The target is a bacterial Glyoxalase/Bleomycin resistance protein/Dioxygenase superfamily protein.

Target sequence: MNPNNHSLSLAVKDIHASKTFYEKLGFEPVEGTGPIEDNWIIMKKGNSLIGLFQDMFEENIIFNPTNARNVYHDLKEQGVEFLMESESIHEEKGPCHFCIADPDGNQILFDQHND

Starting minibinder sequence: SPKERRLFEQKMRLLRLRIKISSLLAKLAANLDDDDESKIVIRQLKSAVKEYQRALKQYQYDRNQ

The predicted pose of the binder on its target:
């Protein structure tokens, strides 16, 4: 397991154009993902993965904090509206996540990948 | 209202599925050098994407009723 590897999910308007663009940057499809005709595909280059997703995700703001629990407790203390949280948020360490809403209802995801 | 509650619950399910997809993508990235584990994660990822797409279509239909 290589914890220094990185991943990113991109909502795209034209997945074929996006695939071609990332191929020019040296990315290649990960075998078994997609197929692209199903409006998704995963691409890789070195230590990086990029997922391309068309017509799926609402626009979201995603942060990957190293310590989501600190952020979680601070926001709870300030009375921010929470949409959901993982059960693991209550454990001492490990991956966890939660989602909040801004005053316009935009979803903001805090997703800790690390231990 | 019952409709508002149903639509909210559907949005929460979509959010959980999106988080699952993001987590599976991170897991795939961490296991690229392990062919057996990568194949398992890819299968789980395909299943999660299909479930998300079905749930999204249902949410969009119900939202427009």
């Amino acid at each position: 397991m290589n914890p220094n590897n990185h991943s990113l999910s991109l909502a795209v308007k034209d997945i074929h154009a996006s695939k071609t663009f990332y191929e020019k940057l040296g990315f290649e499809p990960v075998e078994g993902t997609g197929p692209i005709e199903d409006n998704w595909i995963i691409m890789k280059k070195g230590n990086s993965l990029i997922g391309l997703f068309q017509d799926m995700f609402e626009e979201n703001i995603i942060f990957n904090p190293t310590n989501a629990r600190n952020v979680y407790h601070d926001l709870k203390e300030q009375g921010v509206e929470f949409l959901m949280e993982s059960e693991s948020i209550h454990e001492e360490k490990g991956p966890c996540h939660f989602c909040i809403a801004d005053p316009d209802g935009n979803q903001i995801l805090f997703d800790q990948h690390n231990d | 209202s019952p409709k508002e509650r149903r639509l909210f619950e559907q949005k929460m399910r979509l959010l959980r599925l999106r988080i699952k997809i993001s987590s599976l993508l991170a897991k795939l990235a961490a296991n690229l050098d392990d062919d057996d584990e990568s194949k398992i994660v890819i299968r789980q990822l395909k299943s999660a994407v299909k479930e998300y797409q079905r749930a999204l279509k249902q949410y969009q239909y119900d939202r427009n009723q």

All structures and outcomes here are computed predictions, and none comes from a measurement.

## Design 1: K46R

K46R, in the binder's second helix, leaves predicted affinity about the same. Lysine lies against target W40 and hydrogen bonds to the backbone of target G34. Arginine keeps the tryptophan contact and bonds to the backbone of G32 instead. Either long, positive side chain can reach this target loop, so the exchange looks even. The starting sequence remains the working design.

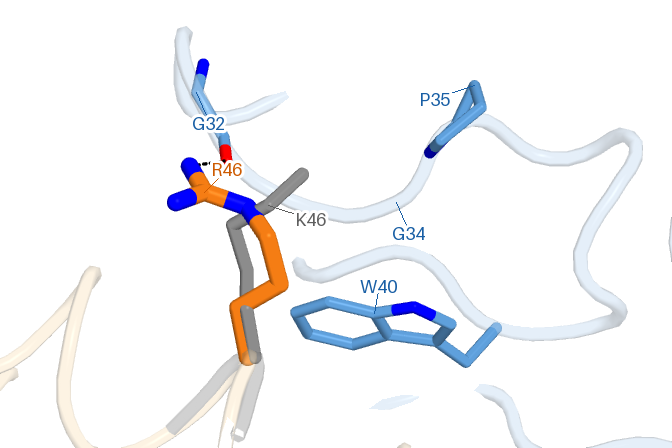
K46R near target G32, G34, P35 and W40, with the old side chain in gray, the new one in orange and target residues in blue. Here and below, any dashes link polar atoms that lie close in one sampled model; a bond that most other predictions lack is treated as absent in the text.

## Design 2: A26N

With A26N in the first helix, the design ranks about level with the working design. Alanine only grazes target S7 and H113, whereas asparagine hydrogen bonds to both and rests against H113. Meanwhile, binder L25 loses contact with target L49. That loss, or the cost of stripping water from an amide, may offset the new bonds. A26 stays.

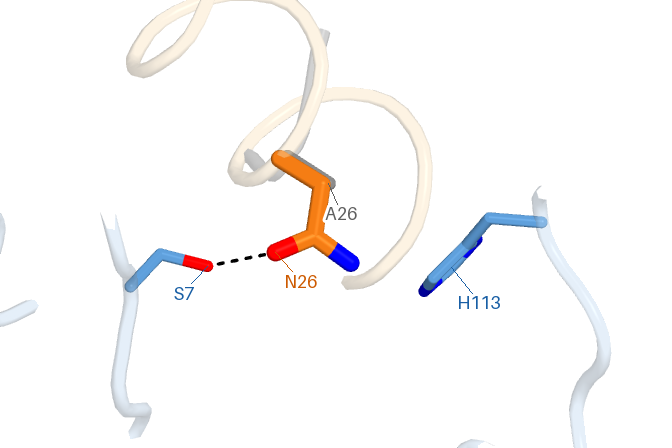
A26N beside target S7 and H113.

## Design 3: Y52I

Y52I, in the second helix, makes no appreciable difference in silico. Isoleucine still meets target M56 and F57 but cannot make tyrosine's hydrogen bond to the M56 backbone. Elsewhere, binder S22 gains a bond to target S9, and binder K46 to the target G32 backbone, while binder A30, I42 and L45 lose contact with target M1, G32 and I42, respectively. Gains and losses seem to balance, and the edit is dropped.

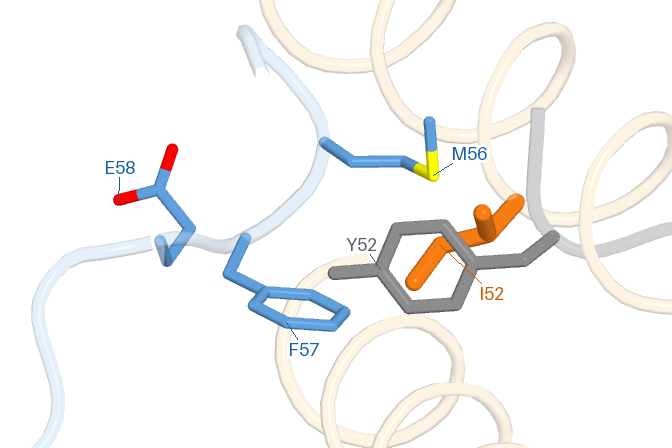
Y52I with target M56, F57 and E58.

## Design 4: I19S

Predicted affinity holds steady with I19S in the first helix. Isoleucine sits against target H97 and L109; serine gives up those contacts and hydrogen bonds to target D111. A hydroxyl is a natural partner for a carboxylate, and here the bond appears just to cover the lost nonpolar contact. The working design keeps I19.

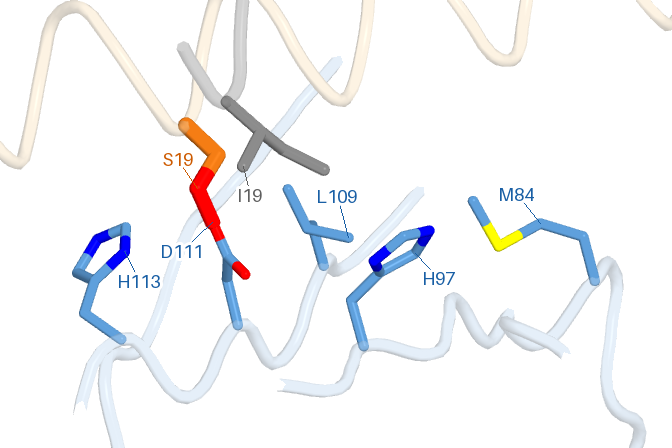
I19S among target M84, H97, L109, D111 and H113.

## Design 5: D33Y

D33Y, in the loop between the binder's helices, performs much like the working design in silico. Aspartate has no consistent target partner. Tyrosine reaches the backbone of target G46 with a hydrogen bond, and neighboring binder L32 picks up target K44. The added contacts bring no evident benefit, and the edit is not kept.

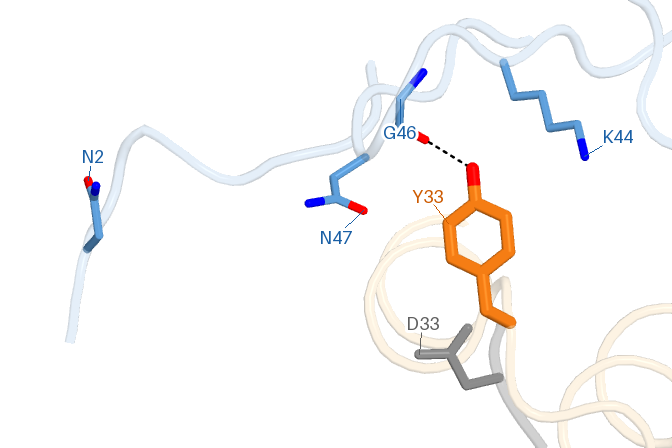
D33Y near target N2, K44, G46 and N47.

## Design 6: A30Q

A30Q, at the end of the first helix, leaves the ranking essentially unchanged. Alanine touches target M1 and shares a backbone hydrogen bond with target N2. Glutamine loses both and only brushes target N5 and H113. This suggests that the contacts with the target's N-terminal tip contribute little. A30 stays.

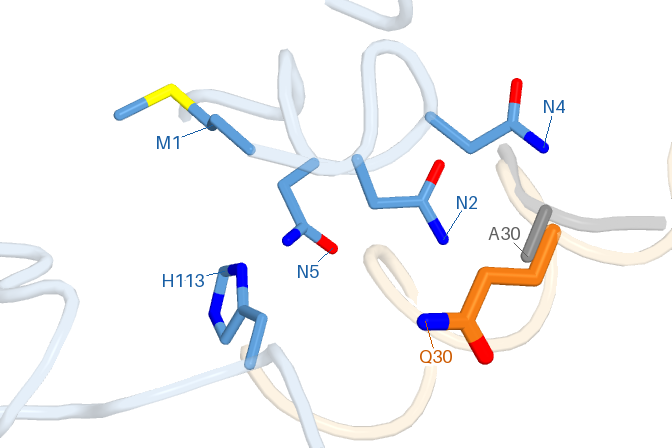
A30Q with target M1, N2, N4, N5 and H113.

## Design 7: K46V

K46V is predicted neither to boost nor to diminish binding. Valine preserves the contact with target W40 but has no amine to bond with the backbone of target G34. Lysine, arginine and valine all meet W40 and rank alike, so the hydrogen bond looks dispensable. The working design is unchanged.

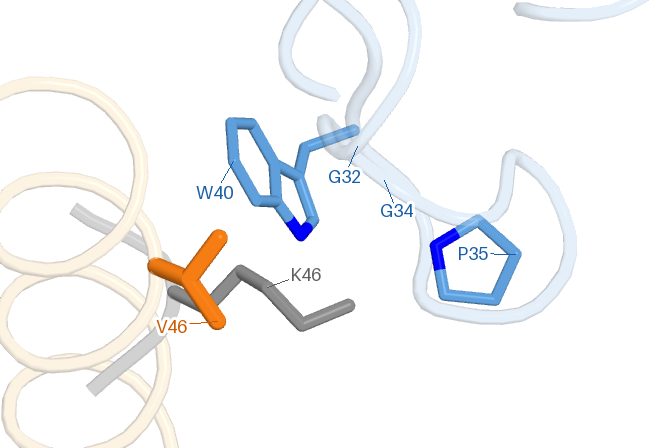
K46V beside target G32, G34, P35 and W40.

## Design 8: I19T

The I19T design ranks on a par with the working design. Threonine is branched like isoleucine but shorter and more polar, and it retains target H97 while losing target L109. As with serine, removing hydrophobic bulk here has no apparent net cost. The edit is set aside.

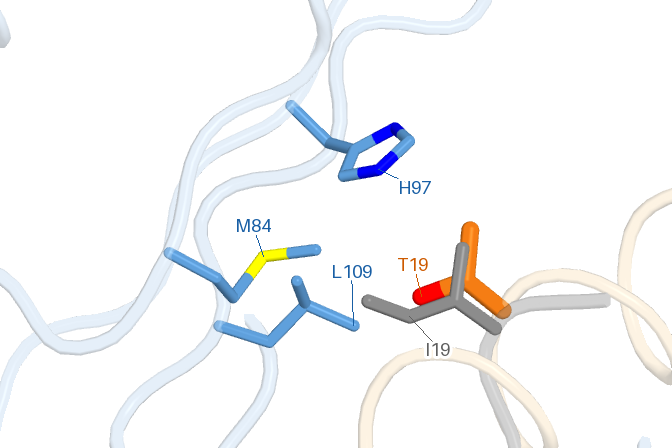
I19T near target M84, H97 and L109.

## Design 9: L45I

L45I, in the second helix, has little effect on predicted affinity. Both isomers lie against target W40 and I42. Binder L28 gains contact with target I42, while binder L25 loses target L49 and binder K46 loses its bond to the target G34 backbone. This hydrophobic patch seems to accept either shape with some rearrangement. L45 stays.

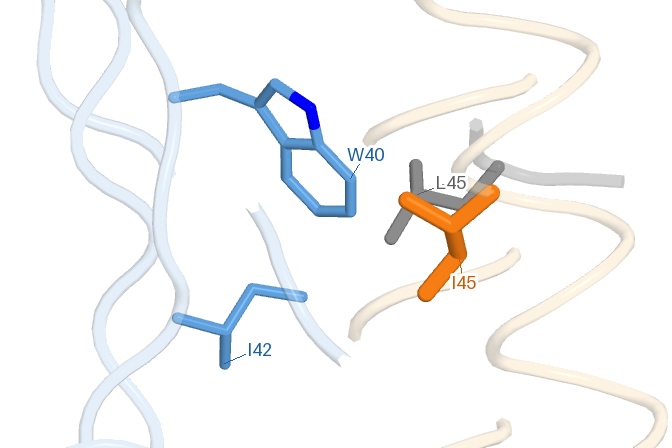
L45I against target W40 and I42.

## Design 10: R18H

R18H, in the first helix, outperforms the working design in silico. Arginine lies along target F57 and hydrogen bonds to target N60. Histidine keeps both interactions and also fits against N60 and I62. Farther away, binder Y52 gains a hydrogen bond to the target F57 backbone, and binder R63 forms a salt bridge with target E59.

The compact ring plausibly fills this site more closely than a flexible arginine while still offering a nitrogen for bonding, though the distant gains may contribute too. R18H is carried forward into the working design.

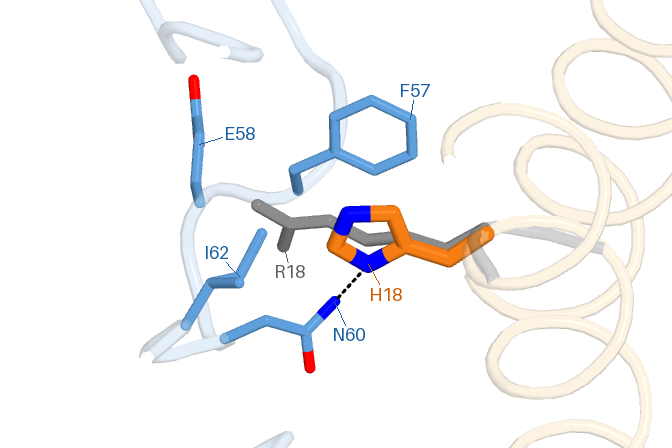
R18H with target F57, E58, N60 and I62.

## Design 11: L15M

Adding L15M to the first helix gives about the same predicted affinity as R18H alone. Methionine keeps leucine's contacts with target M84 and C99 and extends to Q107. However, the bond from binder Y52 to target F57 disappears, as does the salt bridge from binder R63 to target E59. These losses may cancel the extra reach, and L15 is retained.

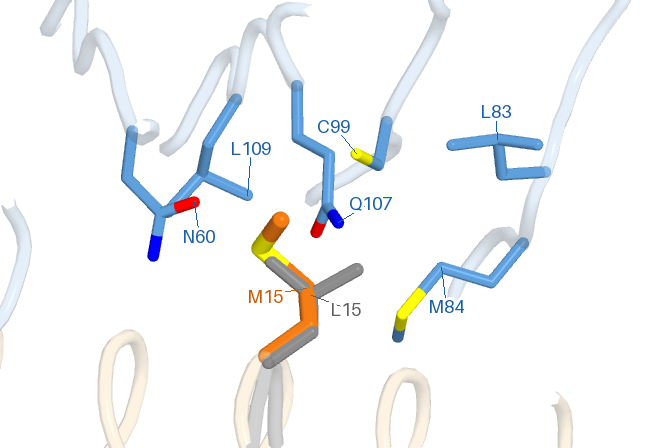
L15M among target N60, L83, M84, C99, Q107 and L109.

## Design 12: A30E

A30E ranks neither better nor worse than the working design. Glutamate finds no lasting partner, giving up alanine's contact with target M1 and its backbone bond with target N2. Binder D33, which bonds to N2 in the working design, also lets go. As with glutamine, the target's N-terminus seems a weak anchor. The edit is dropped.

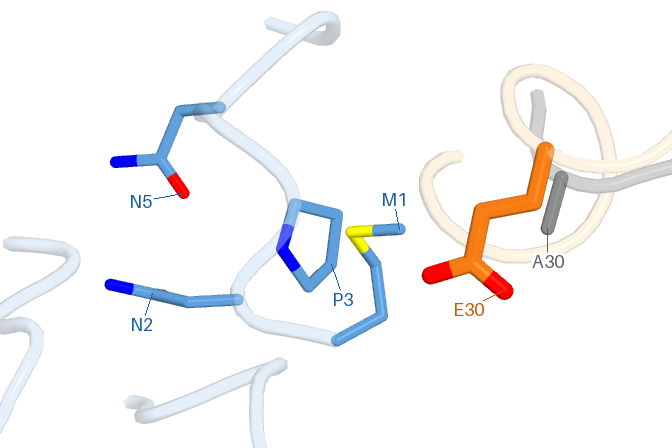
A30E near target M1, N2, P3 and N5.

## Design 13: L32Y

Predicted binding is much the same with the loop edit L32Y. Leucine touches target L49, whereas the larger tyrosine settles against target V30 and K44, and binder D33 loses its bond to target N2. The loop apparently trades one surface for a comparable one. L32 stays.

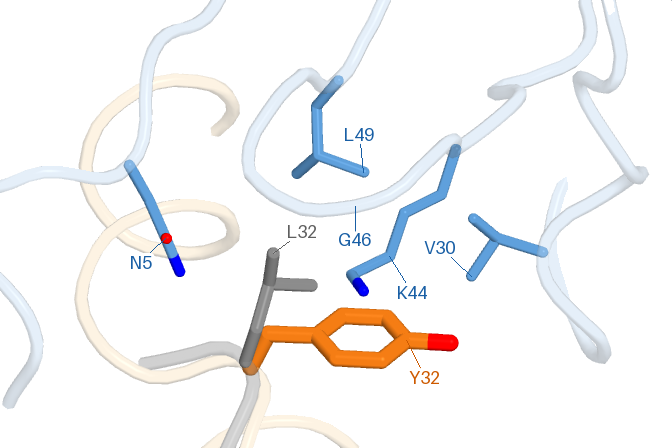
L32Y with target N5, V30, K44, G46 and L49.

## Design 14: I42L

I42L, in the binder's second helix, is predicted to diminish binding. Isoleucine covers target G32 and T33, but leucine meets only G32. Binder K46 also loses its bond to the target G34 backbone, and binder R63 its salt bridge with target E59.

Each of those polar contacts disappears in other designs without a penalty, which points toward shape. Isoleucine branches next to its backbone and may fit this glycine-rich target loop more snugly. The working design keeps I42.

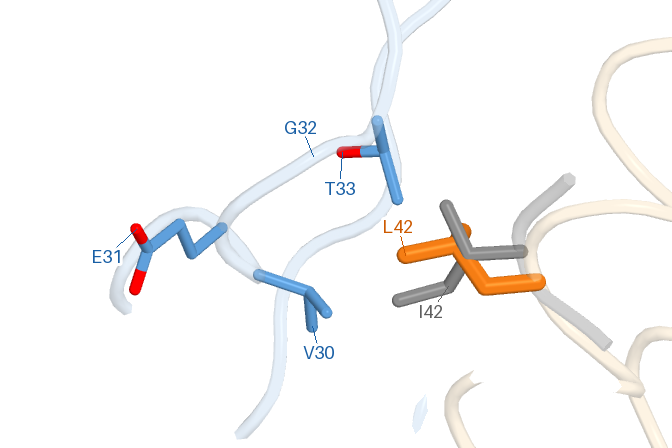
I42L beside target V30, E31, G32 and T33.

## Design 15: L45I

L45I, now on the R18H background, again ranks about level. Contact with target W40 and I42 persists, and binder L28 again gains target I42. Binder L25 shifts from target S7 and L49 to F53, and binder K46 loses its bond to the target G34 backbone. Swapping leucine and isoleucine thus appears easier at binder position 45 than at 42. The edit is not kept.

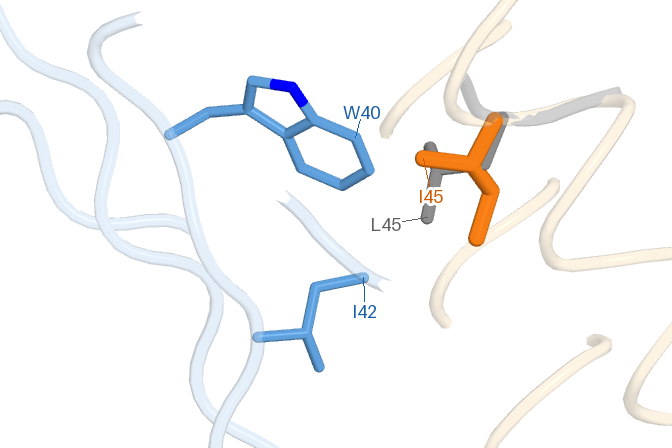
L45I next to target W40 and I42.

## Design 16: I19S

With I19S added to R18H, predicted affinity is far higher. In the working design, isoleucine touches target M84, H97 and L109. Serine instead nestles against target I62 and D111 and hydrogen bonds to N64, D111 and H113, with its backbone also bonding to H113. Contacts shift along the first helix: binder F8 gains target M84 and Q107, binder M12 moves from target L83 to C99, and binder L15 leaves target M84 and C99.

The same edit is neutral in design 4, where position 18 is arginine and serine bonds only to D111, so the benefit depends on H18. A reasonable inference is that the smaller neighbors together let the helix settle where the hydroxyl can join the target's polar cluster. R18H+I19S becomes the working design.

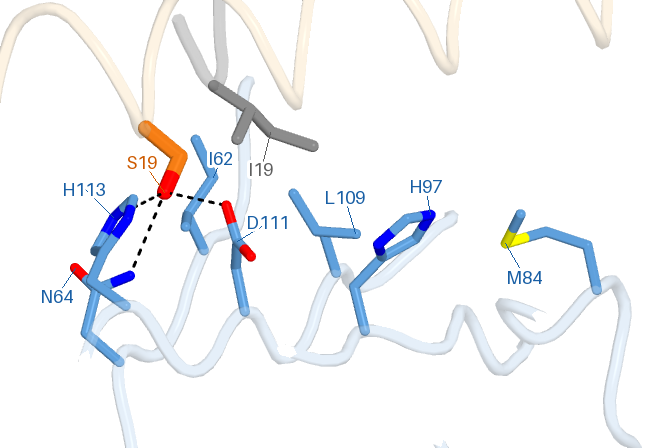
I19S among target I62, N64, M84, H97, L109, D111 and H113.

## Design 17: H18Y

H18Y underperforms the working design in silico by a wide margin. Tyrosine touches the same target residues as histidine, F57, N60 and I62, but makes no hydrogen bond to N60. Binder Y52 also loses its bond to N60, and binder D33 its bond to target N2.

An aromatic ring alone is evidently insufficient. The longer tyrosine probably places its polar group poorly for N60, and its bulk may disturb the seating of the helix. H18 stays.

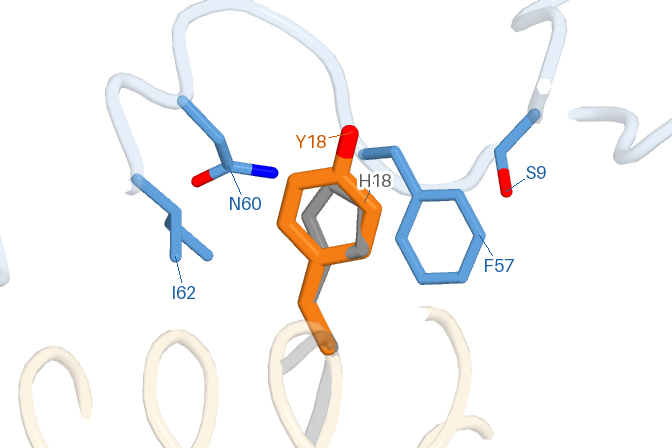
H18Y with target S9, F57, N60 and I62.

## Design 18: S47A

S47A, in the second helix, produces no meaningful shift in predicted affinity. Neither serine nor alanine makes sustained contact with the target, consistent with a position outside the interface. The edit is not carried forward.

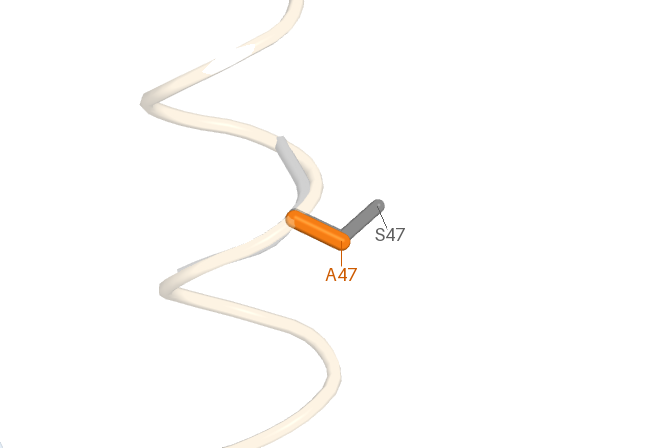
S47A, with no target residue close enough to be drawn.

## Final design

The best design overall is R18H+I19S. It ranks far better than the starting sequence, and its interface is predicted with confidence.

Final sequence: SPKERRLFEQKMRLLRLHSKISSLLAKLAANLDDDDESKIVIRQLKSAVKEYQRALKQYQYDRNQ

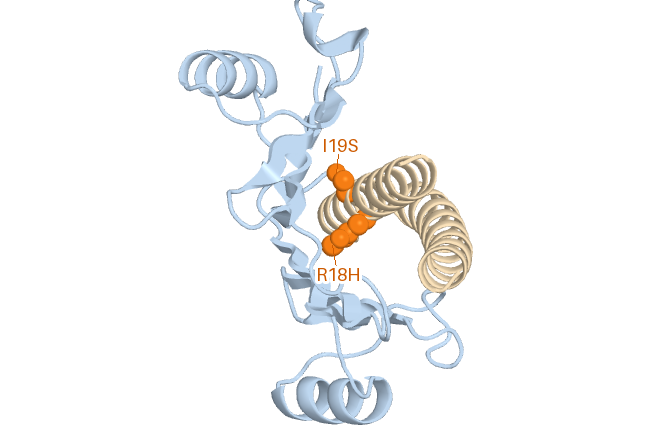
The whole final complex, with the target in pale blue, the binder in pale orange and the side chains changed by R18H+I19S as orange spheres.

## What the target wants from a binder

The predictions favor a compact, polar pair in the binder's first helix. Histidine at 18 fits against target F57 and I62 while bonding to N60. Serine at 19 bonds to target N64, D111 and H113, but its advantage appears only alongside H18, so a neutral edit can merit another look after a neighbor changes.

Mostly hydrophobic side chains carry the rest of the modelled interface, although several of these positions are never varied. Binder F8, M12 and L15 cover the target surface around M84, C99 and L109. Binder I21 meets target F53 and F57, and binder L25 and L28 meet target L49. In the second helix, the predictions prefer isoleucine to leucine at 42, against target G32 and T33. Binder positions 45, 49 and 52 supply nonpolar surface to target W40, M56 and F57, with isoleucine tolerated at 45 and 52.

The edits tried at binder positions 15, 26, 30, 32, 33, 46 and 47 bring no predicted gain, even when they add hydrogen bonds. The substitutions the predictions argue against are leucine at binder position 42 and, above all, tyrosine at 18, which keeps the ring contacts but gives up the hydrogen bond to target N60.